Interviewer: The target is the glycine cleavage system H protein from Thermosynechococcus vestitus.
Target sequence: MTLTYPEDLQYLDSHEYLRLEGDTATLGISAFAVDQLGDIVFVELPAVGDALEPGERFGTIESVKAVEDLYAPLGGTVIAVNQAVIDNPEQIAADPYGEGWLVKVQVSTLPTGLLSAADYRALVEGS
Starting antibody Fv, heavy chain then light chain, each numbered sequentially from its first residue: VH: EVQLVESGGGLVQPGGSLRLSCAASGYASINGEAHWVRQAPGKGLEWVGYNPLFSGKSNYNEKFKGRFTISSDKSKNTAYLQMNSLRAEDTAVYYCSRYIPFFGLHYWGQGTLVTVSS VL: DIQMTQSPSSLSASVGDRVTITCRASQAILAKLAWYQQKPGKAPKLLIYSADNLQTGVPSRFSGSGSGTDFTLTISSLQPEDFATYYCQEYLGKPFTFGQGTKVEIK
Structures and binding outcomes alike are computed from models of the target and binder together, not measured, so whether any of these designs really binds is unknown. Take heavy-chain F102Y first, in the third heavy-chain loop, CDR-H3. What does adding a hydroxyl to that ring do?

Designer: Predicted affinity is lower with F102Y, so the parent sequence stays as it is. In the parent model, heavy-chain Phe102 packs against the target's His15, Ala33, Gln36, Leu37 and Glu68, and its backbone hydrogen-bonds to Glu68. Tyr102 keeps all the packing but loses that backbone bond. The likely reason is that a polar hydroxyl suits this partly greasy pocket less well than a plain ring.

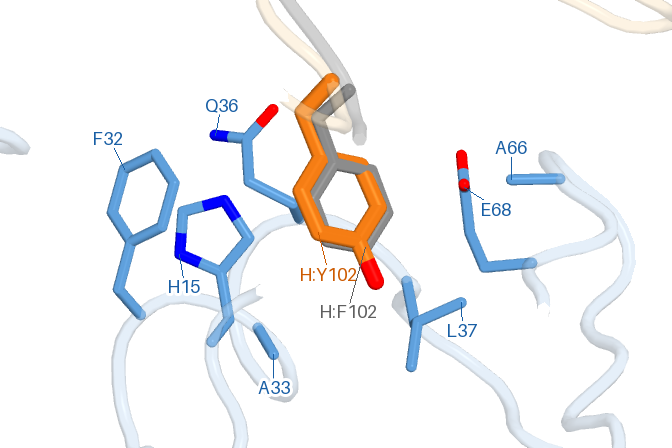
Heavy-chain F102Y, with the old side chain in gray, the new one in orange and target residues including His15, Ala33, Leu37 and Glu68 in blue. These views use one predicted model apiece and draw its polar contacts as dashes; the description keeps to bonds found in a majority of the models.

Interviewer: Staying in CDR-H3, heavy-chain Y99S swaps a large aromatic residue for a small polar one. How does it fare?

Designer: Y99S is expected to be a weaker binder, and it is not kept. Heavy-chain Tyr99 hydrogen-bonds to the target's Glu68 in the parent model, while Ser99 has no steady contact with the target. Heavy-chain Glu33 also loses its hydrogen bond to the target's Tyr71. Serine is still polar, so the shortfall is probably one of size: it is too short to replace tyrosine here.

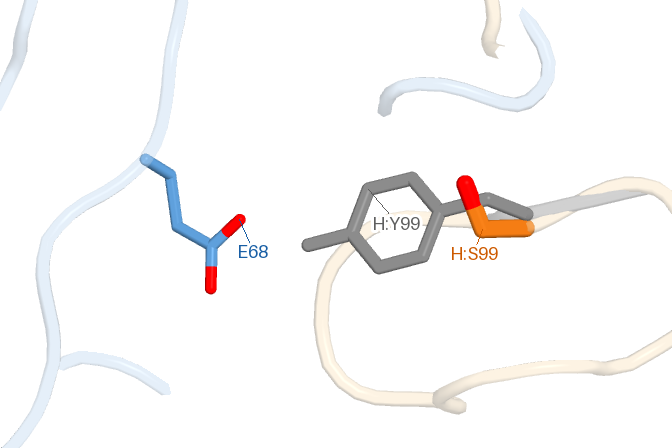
Heavy-chain Y99S beside the target's Glu68.

Interviewer: Next is a double variant, heavy-chain E33Q + I100F. The first substitution, in CDR-H1, removes a negative charge; the second, in CDR-H3, brings in an aromatic ring.

Designer: Predicted affinity is essentially unchanged for E33Q + I100F, so the parent sequence carries on without them. Heavy-chain Glu33 sits near the target's Asp69, a like charge, but also hydrogen-bonds to Tyr71. Gln33 relieves the repulsion and only grazes Tyr71. Phe100 keeps Ile100's contact with Asp13 and adds Leu123. Elsewhere, heavy-chain Ser29 loses its hydrogen bond to Asp13, and heavy-chain Phe54 its packing on Pro54. The gains and losses may simply offset each other, and the pair cannot show what either substitution does alone.

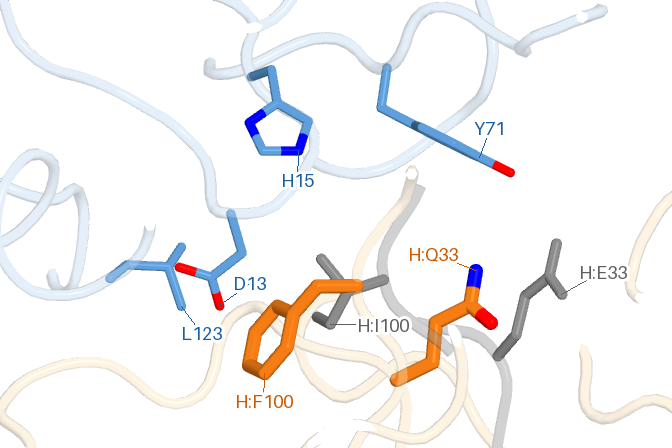
Heavy-chain E33Q and I100F, with the target's Asp13, His15, Tyr71 and Leu123.

Interviewer: Back to position 99, this time with heavy-chain Y99A, which leaves neither ring nor hydroxyl.

Designer: Y99A is disfavored by the calculation, and the parent sequence is retained. As with serine, the hydrogen bond to the target's Glu68 goes and nothing steady replaces it. The model also loses heavy-chain Ile100's packing on Asp13 and two light-chain hydrogen bonds, from Ala31 to Lys65 and from Lys32 to the backbone of Val67. Two small residues have now done worse than tyrosine, which fits the idea that this position needs a large side chain.

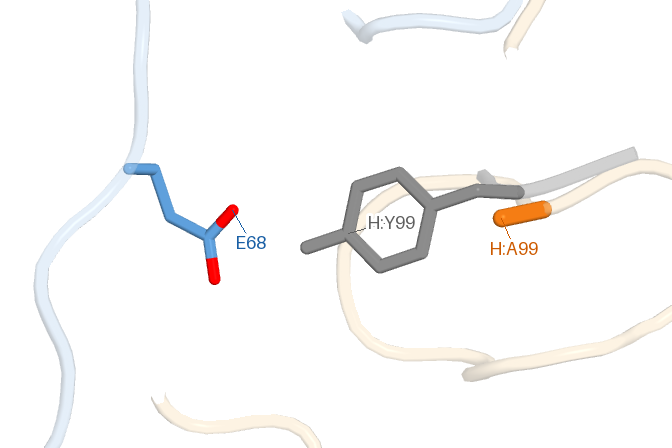
Heavy-chain Y99A beside the target's Glu68.

Interviewer: Heavy-chain I30L is a gentler change, one greasy side chain for another of the same size in CDR-H1. Does the calculation notice?

Designer: Hardly: predicted binding is about as strong with I30L as without it, and the substitution is not carried forward. Heavy-chain Ile30 packs on the target's Leu12 and Pro111, whereas Leu30 just brushes Asp13. Lost contacts would suggest a penalty, so the contacts don't explain this result. Perhaps this spot contributes little.

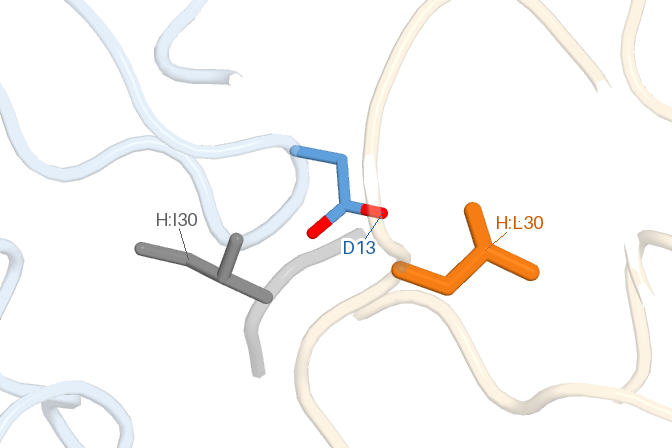
Heavy-chain I30L near the target's Asp13, with the old binder laid onto the new pose.

Interviewer: Position 102 again, with heavy-chain F102K. A flexible, positively charged chain replaces the ring.

Designer: Predicted affinity drops sharply with F102K, so phenylalanine stays. The parent's Phe102 is surrounded by the target's His15, Ala33, Gln36, Leu37 and Glu68. For the lysine variant, the model does not settle on a trustworthy arrangement, so there are no new contacts to interpret. A plausible reason is that a charged chain is poorly suited to a pocket that holds an aromatic ring, even with Glu68 at its edge.

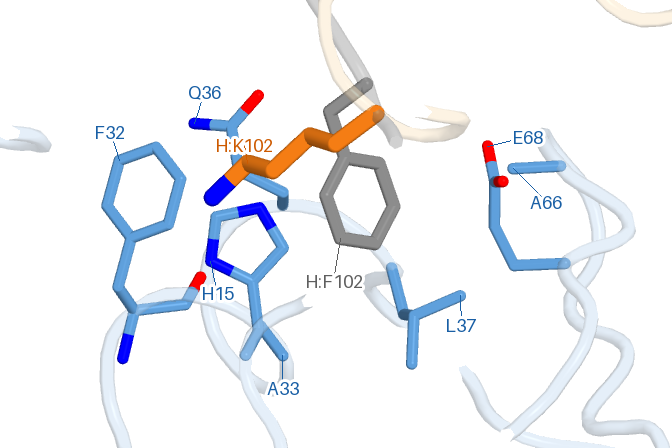
Heavy-chain F102K laid onto the earlier design's pose, near the target's His15, Phe32, Ala33, Leu37 and Glu68.

Interviewer: Now a pair that removes two tyrosines: heavy-chain Y107L, in CDR-H3, + light-chain Y49G, in the framework.

Designer: Y107L + Y49G is expected to be a much weaker binder, and neither substitution is adopted. Both tyrosines touch the target only lightly in the parent model, Tyr107 at Leu123 and Tyr49 at Phe32 and Gln36. Such slight contacts don't explain so large a fall. The variant's pose is also unreliable, so the model cannot say which change matters more. Losing two aromatic rings at once may be part of it.

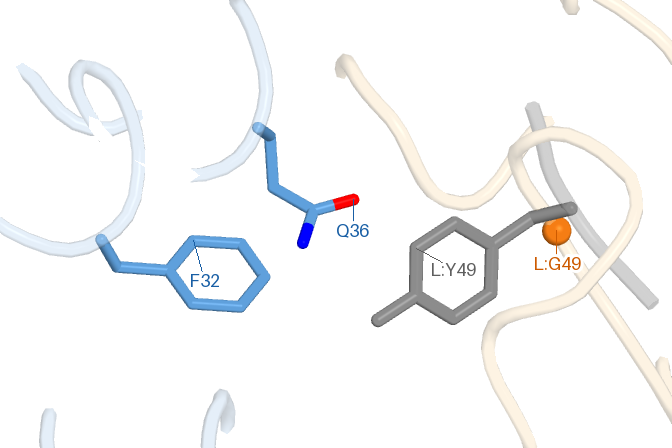
Light-chain Y49G, with the target's Phe32 and Gln36.

Interviewer: Turning to the first light-chain loop, CDR-L1, light-chain L30A trims leucine to alanine.

Designer: Predicted binding is weaker with L30A, and the parent sequence keeps its leucine. Light-chain Leu30 packs on the target's Lys65 and Ala66; Ala30 only skims Lys65. Hydrogen bonds also disappear from heavy-chain Ser29 and Glu33 and from light-chain Ala31. The simplest inference is size, since alanine is too small to cover the same surface.

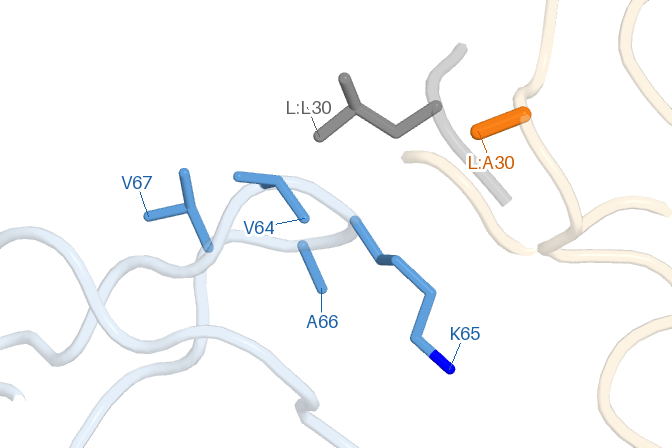
Light-chain L30A, with the target's Val64, Lys65, Ala66 and Val67.

Interviewer: Light-chain K32R, also in CDR-L1, keeps the positive charge but changes the group that carries it. Is charge enough?

Designer: Apparently not, because predicted affinity decreases with K32R, and lysine remains in the parent sequence. Light-chain Lys32 packs on the target's Ala66, forms a salt bridge with Glu68 and hydrogen-bonds to the backbone of Val67. Arg32 preserves the first two and loses the third. That missing bond is the likeliest reason, perhaps because arginine's bulkier head group fits less well.

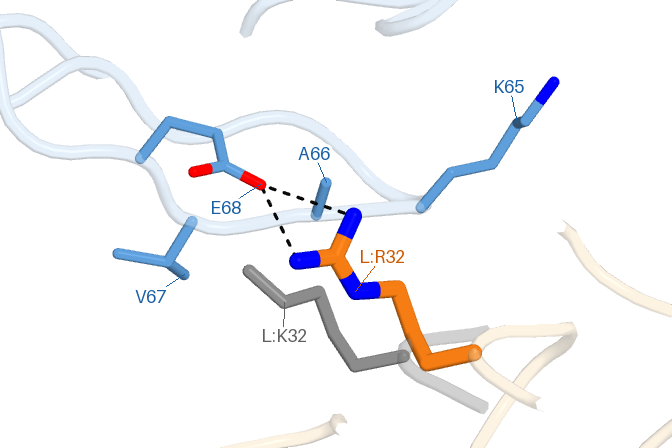
Light-chain K32R, with the target's Lys65, Ala66, Val67 and Glu68.

Interviewer: The same light-chain position appears in a double variant, heavy-chain F103I + light-chain K32N. One substitution removes a ring from CDR-H3, the other a charge from CDR-L1.

Designer: F103I + K32N is strongly disfavored by the calculation, so the parent sequence is unchanged. Heavy-chain Phe103 packs on the target's Phe32 and Val124, and Ile103 holds on to Phe32 alone. Light-chain Asn32 loses both the salt bridge with Glu68 and the bond to Val67, leaving faint touches on Lys65 and Ala66. An uncharged side chain cannot pair with Glu68, which probably hurts, but this variant alone does not divide the blame.

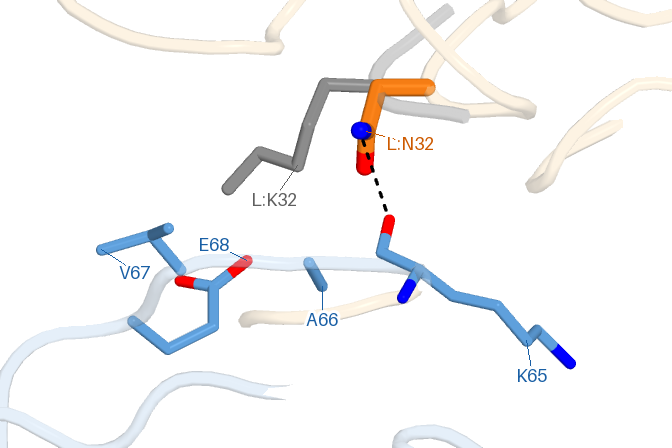
Light-chain K32N, with the target's Lys65, Ala66, Val67 and Glu68.

Interviewer: Then heavy-chain F103I by itself should help separate the two.

Designer: On its own, F103I still lowers predicted affinity, though less severely than the pair, and it is not kept. Contact with the target's Val124 is lost again, and light-chain Leu30 comes away from Lys65 and Ala66. New packing by heavy-chain Asn31 on Gly55 and light-chain Tyr49 on Phe32 does not make up for it. Isoleucine is probably too small to replace the ring. The gap between the two variants suggests that K32N does harm of its own.

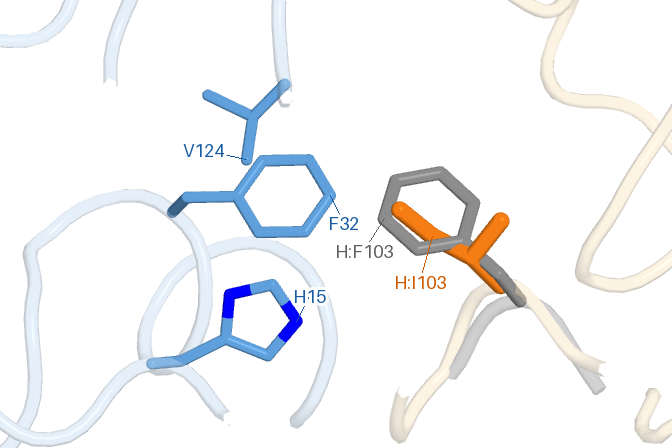
Heavy-chain F103I, with the target's His15, Phe32 and Val124.

Interviewer: The next variant, heavy-chain S29L + light-chain N53I, turns two polar residues greasy, one in CDR-H1 and one in CDR-L2.

Designer: S29L + N53I is predicted to bind less strongly, and the parent sequence holds. Heavy-chain Ser29 hydrogen-bonds to the target's Asp13, and light-chain Asn53 to Gln36. Neither Leu29 nor Ile53 keeps a steady contact. Heavy-chain Arg98 gains a salt bridge with Asp13, but that does not rescue the variant. Greasy side chains cannot replace those hydrogen bonds, which is a reasonable explanation for the pair, though not for either change alone.

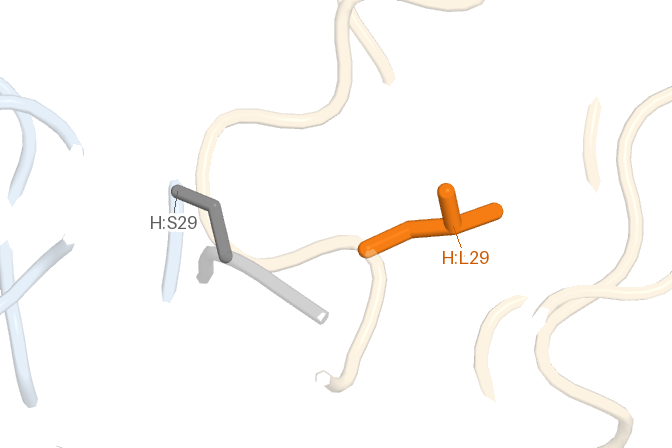
Heavy-chain S29L, with the old binder laid onto the new pose and no target residue close enough to be drawn.

Interviewer: Light-chain position 30 returns with L30K, which puts a long, positively charged side chain where leucine was.

Designer: Predicted affinity is higher with L30K, and lysine 30 becomes part of the parent sequence. Leu30 touches the target's Lys65 and Ala66. Lys30 covers both, extends to Glu62 and Val67, forms a salt bridge with Glu62 and hydrogen-bonds to the backbone of Ser63. The likely advantage is a positive charge placed within reach of an acidic target residue.

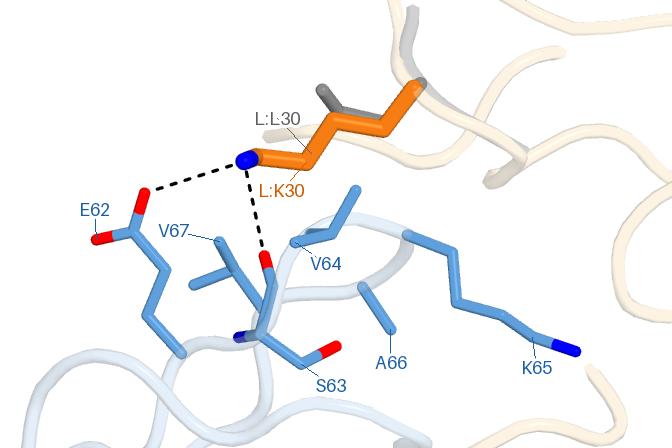
Light-chain L30K, with the target's Glu62, Ser63, Lys65, Ala66 and Val67.

Interviewer: With Lys30 in place, consider heavy-chain A28E + F103T. One substitution adds a negative charge in CDR-H1; the other puts a small polar residue at 103.

Designer: A28E + F103T is expected to be a weaker binder than the new parent sequence, so both are dropped. Heavy-chain position 28 barely changes, since alanine and glutamate alike make only light contact with the target's Thr112 and Gly113. At 103, however, threonine loses the packing on Phe32 and Val124 altogether. The missing ring is the more likely cause, in line with F103I, but the pair does not prove it.

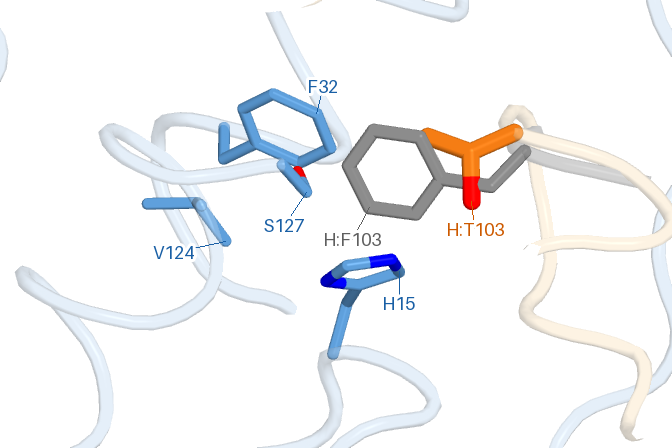
Heavy-chain F103T, with the target's His15, Phe32, Val124 and Ser127.

Interviewer: Heavy-chain P52R, in CDR-H2, exchanges a compact, rigid residue for a long, charged one.

Designer: P52R is favored by the calculation and joins Lys30 in the parent sequence. Heavy-chain Pro52 has no steady contact with the target, whereas Arg52 packs on Tyr71 and hydrogen-bonds to the backbone of Gly55. There are costs: heavy-chain Glu33 loses its bond to Tyr71, and Tyr99 its bond to Glu68. Glu33 is also no longer close to the like-charged Asp69. The gain probably comes from a longer, polar side chain reaching a surface that proline leaves untouched.

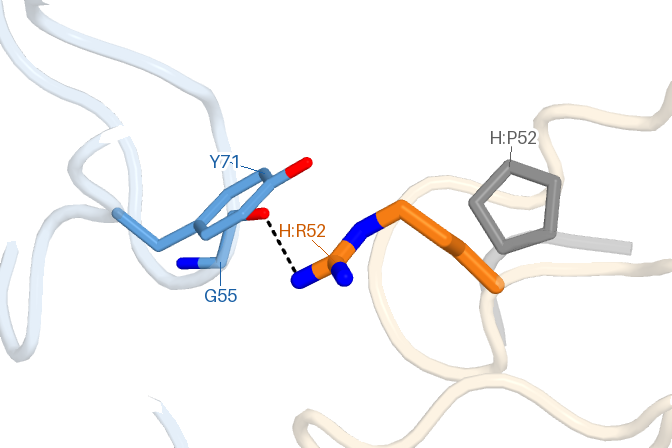
Heavy-chain P52R, with the target's Gly55 and Tyr71 and the old binder laid onto the new pose.

Interviewer: What about heavy-chain Y107N + light-chain S50T, a lost ring in CDR-H3 and a slightly larger polar residue in CDR-L2?

Designer: Y107N + S50T leaves predicted binding about where it was, so the parent sequence does not change. Heavy-chain Tyr107 merely brushes the target's Leu123, and Asn107 has no steady contact. Light-chain Thr50 adds a light touch on Lys65 to the one on Gln36. Heavy-chain Tyr27 and Ile100 each lose a contact with Asp13. Both substituted positions sit at the margins of this model, which may be why so little changes.

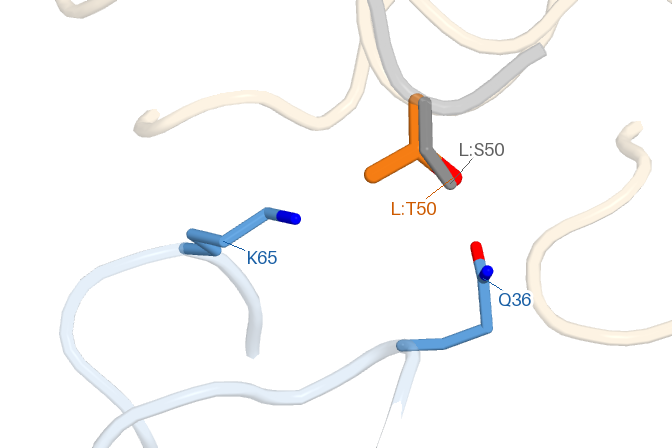
Light-chain S50T, with the target's Gln36 and Lys65.

Interviewer: And heavy-chain N31Y + H106K, which brings an aromatic ring into CDR-H1 and a lysine into CDR-H3?

Designer: Predicted binding is stronger with N31Y + H106K, and both enter the parent sequence. Heavy-chain Asn31 packs only on the target's Leu12. Tyr31 spreads over Leu12, Gly55, Thr112, Gly113 and Leu114, and hydrogen-bonds to the backbone of Thr112. His106 has no steady contact, while Lys106 hydrogen-bonds to the backbone of Leu123 and Gly126. Arg52 gives up its bond to Gly55. The larger ring and the longer lysine each plausibly help, but they were only tried together.

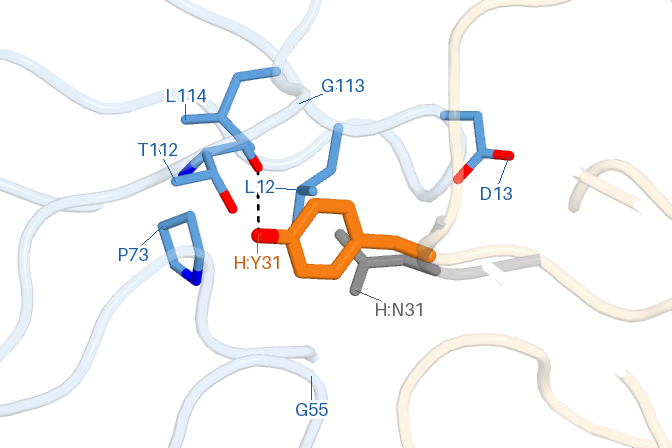
Heavy-chain N31Y, with the target's Leu12, Gly55, Thr112, Gly113 and Leu114.

Interviewer: Where does that leave the design overall?

Designer: That variant is the overall best, with predicted affinity much higher than the starting design's. It carries light-chain L30K and heavy-chain P52R, N31Y and H106K.
Final sequence: VH: EVQLVESGGGLVQPGGSLRLSCAASGYASIYGEAHWVRQAPGKGLEWVGYNRLFSGKSNYNEKFKGRFTISSDKSKNTAYLQMNSLRAEDTAVYYCSRYIPFFGLKYWGQGTLVTVSS VL: DIQMTQSPSSLSASVGDRVTITCRASQAIKAKLAWYQQKPGKAPKLLIYSADNLQTGVPSRFSGSGSGTDFTLTISSLQPEDFATYYCQEYLGKPFTFGQGTKVEIK

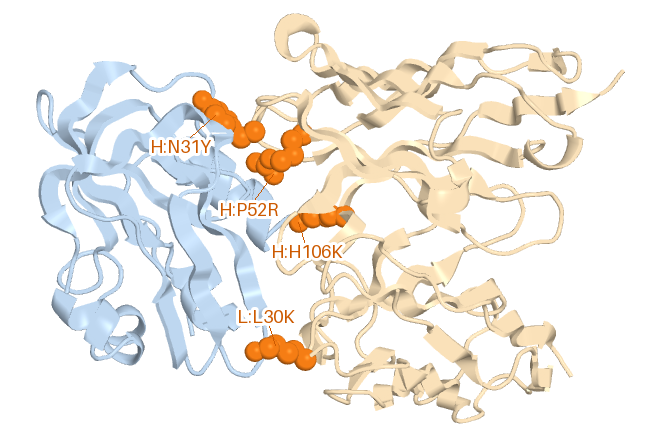
The whole final complex, with the target in pale blue, the binder in pale orange and the side chains that differ from the start as orange spheres.

Interviewer: So what does this target want from a binder?

Designer: The predictions favor aromatic rings at the center of the heavy chain's contact. Phenylalanine is preferred at 102, where tyrosine does worse and lysine much worse, and at 103, where isoleucine falls short and threonine fails as part of a pair. Tyrosine at 99 outperforms serine and alanine. Its bond to the target's Glu68 is absent from the final model, though, so that bond may not be the whole reason.

On the light chain, they favor lysines facing the target's acidic residues: Lys30 toward Glu62 and Lys32 toward Glu68. At 30, lysine beats leucine, which beats alanine. At 32, even arginine is weaker, so charge alone is not enough.

Around that core, long side chains that reach the target's backbone or uncovered surface look useful. Arg52 on the heavy chain has support of its own, while Tyr31 and Lys106 share theirs. Polar residues at heavy-chain 29 and light-chain 53 seem worth keeping, though only a joint change tested them.

What to avoid, on these predictions, is a charge in the Phe102 pocket, trimming the large side chains at the core, or greasy replacements for residues that hydrogen-bond to the target. Heavy-chain position 30 appears tolerant of leucine. Heavy-chain 107 is less clear: asparagine was neutral alongside S50T, but leucine was part of a pair that did very badly.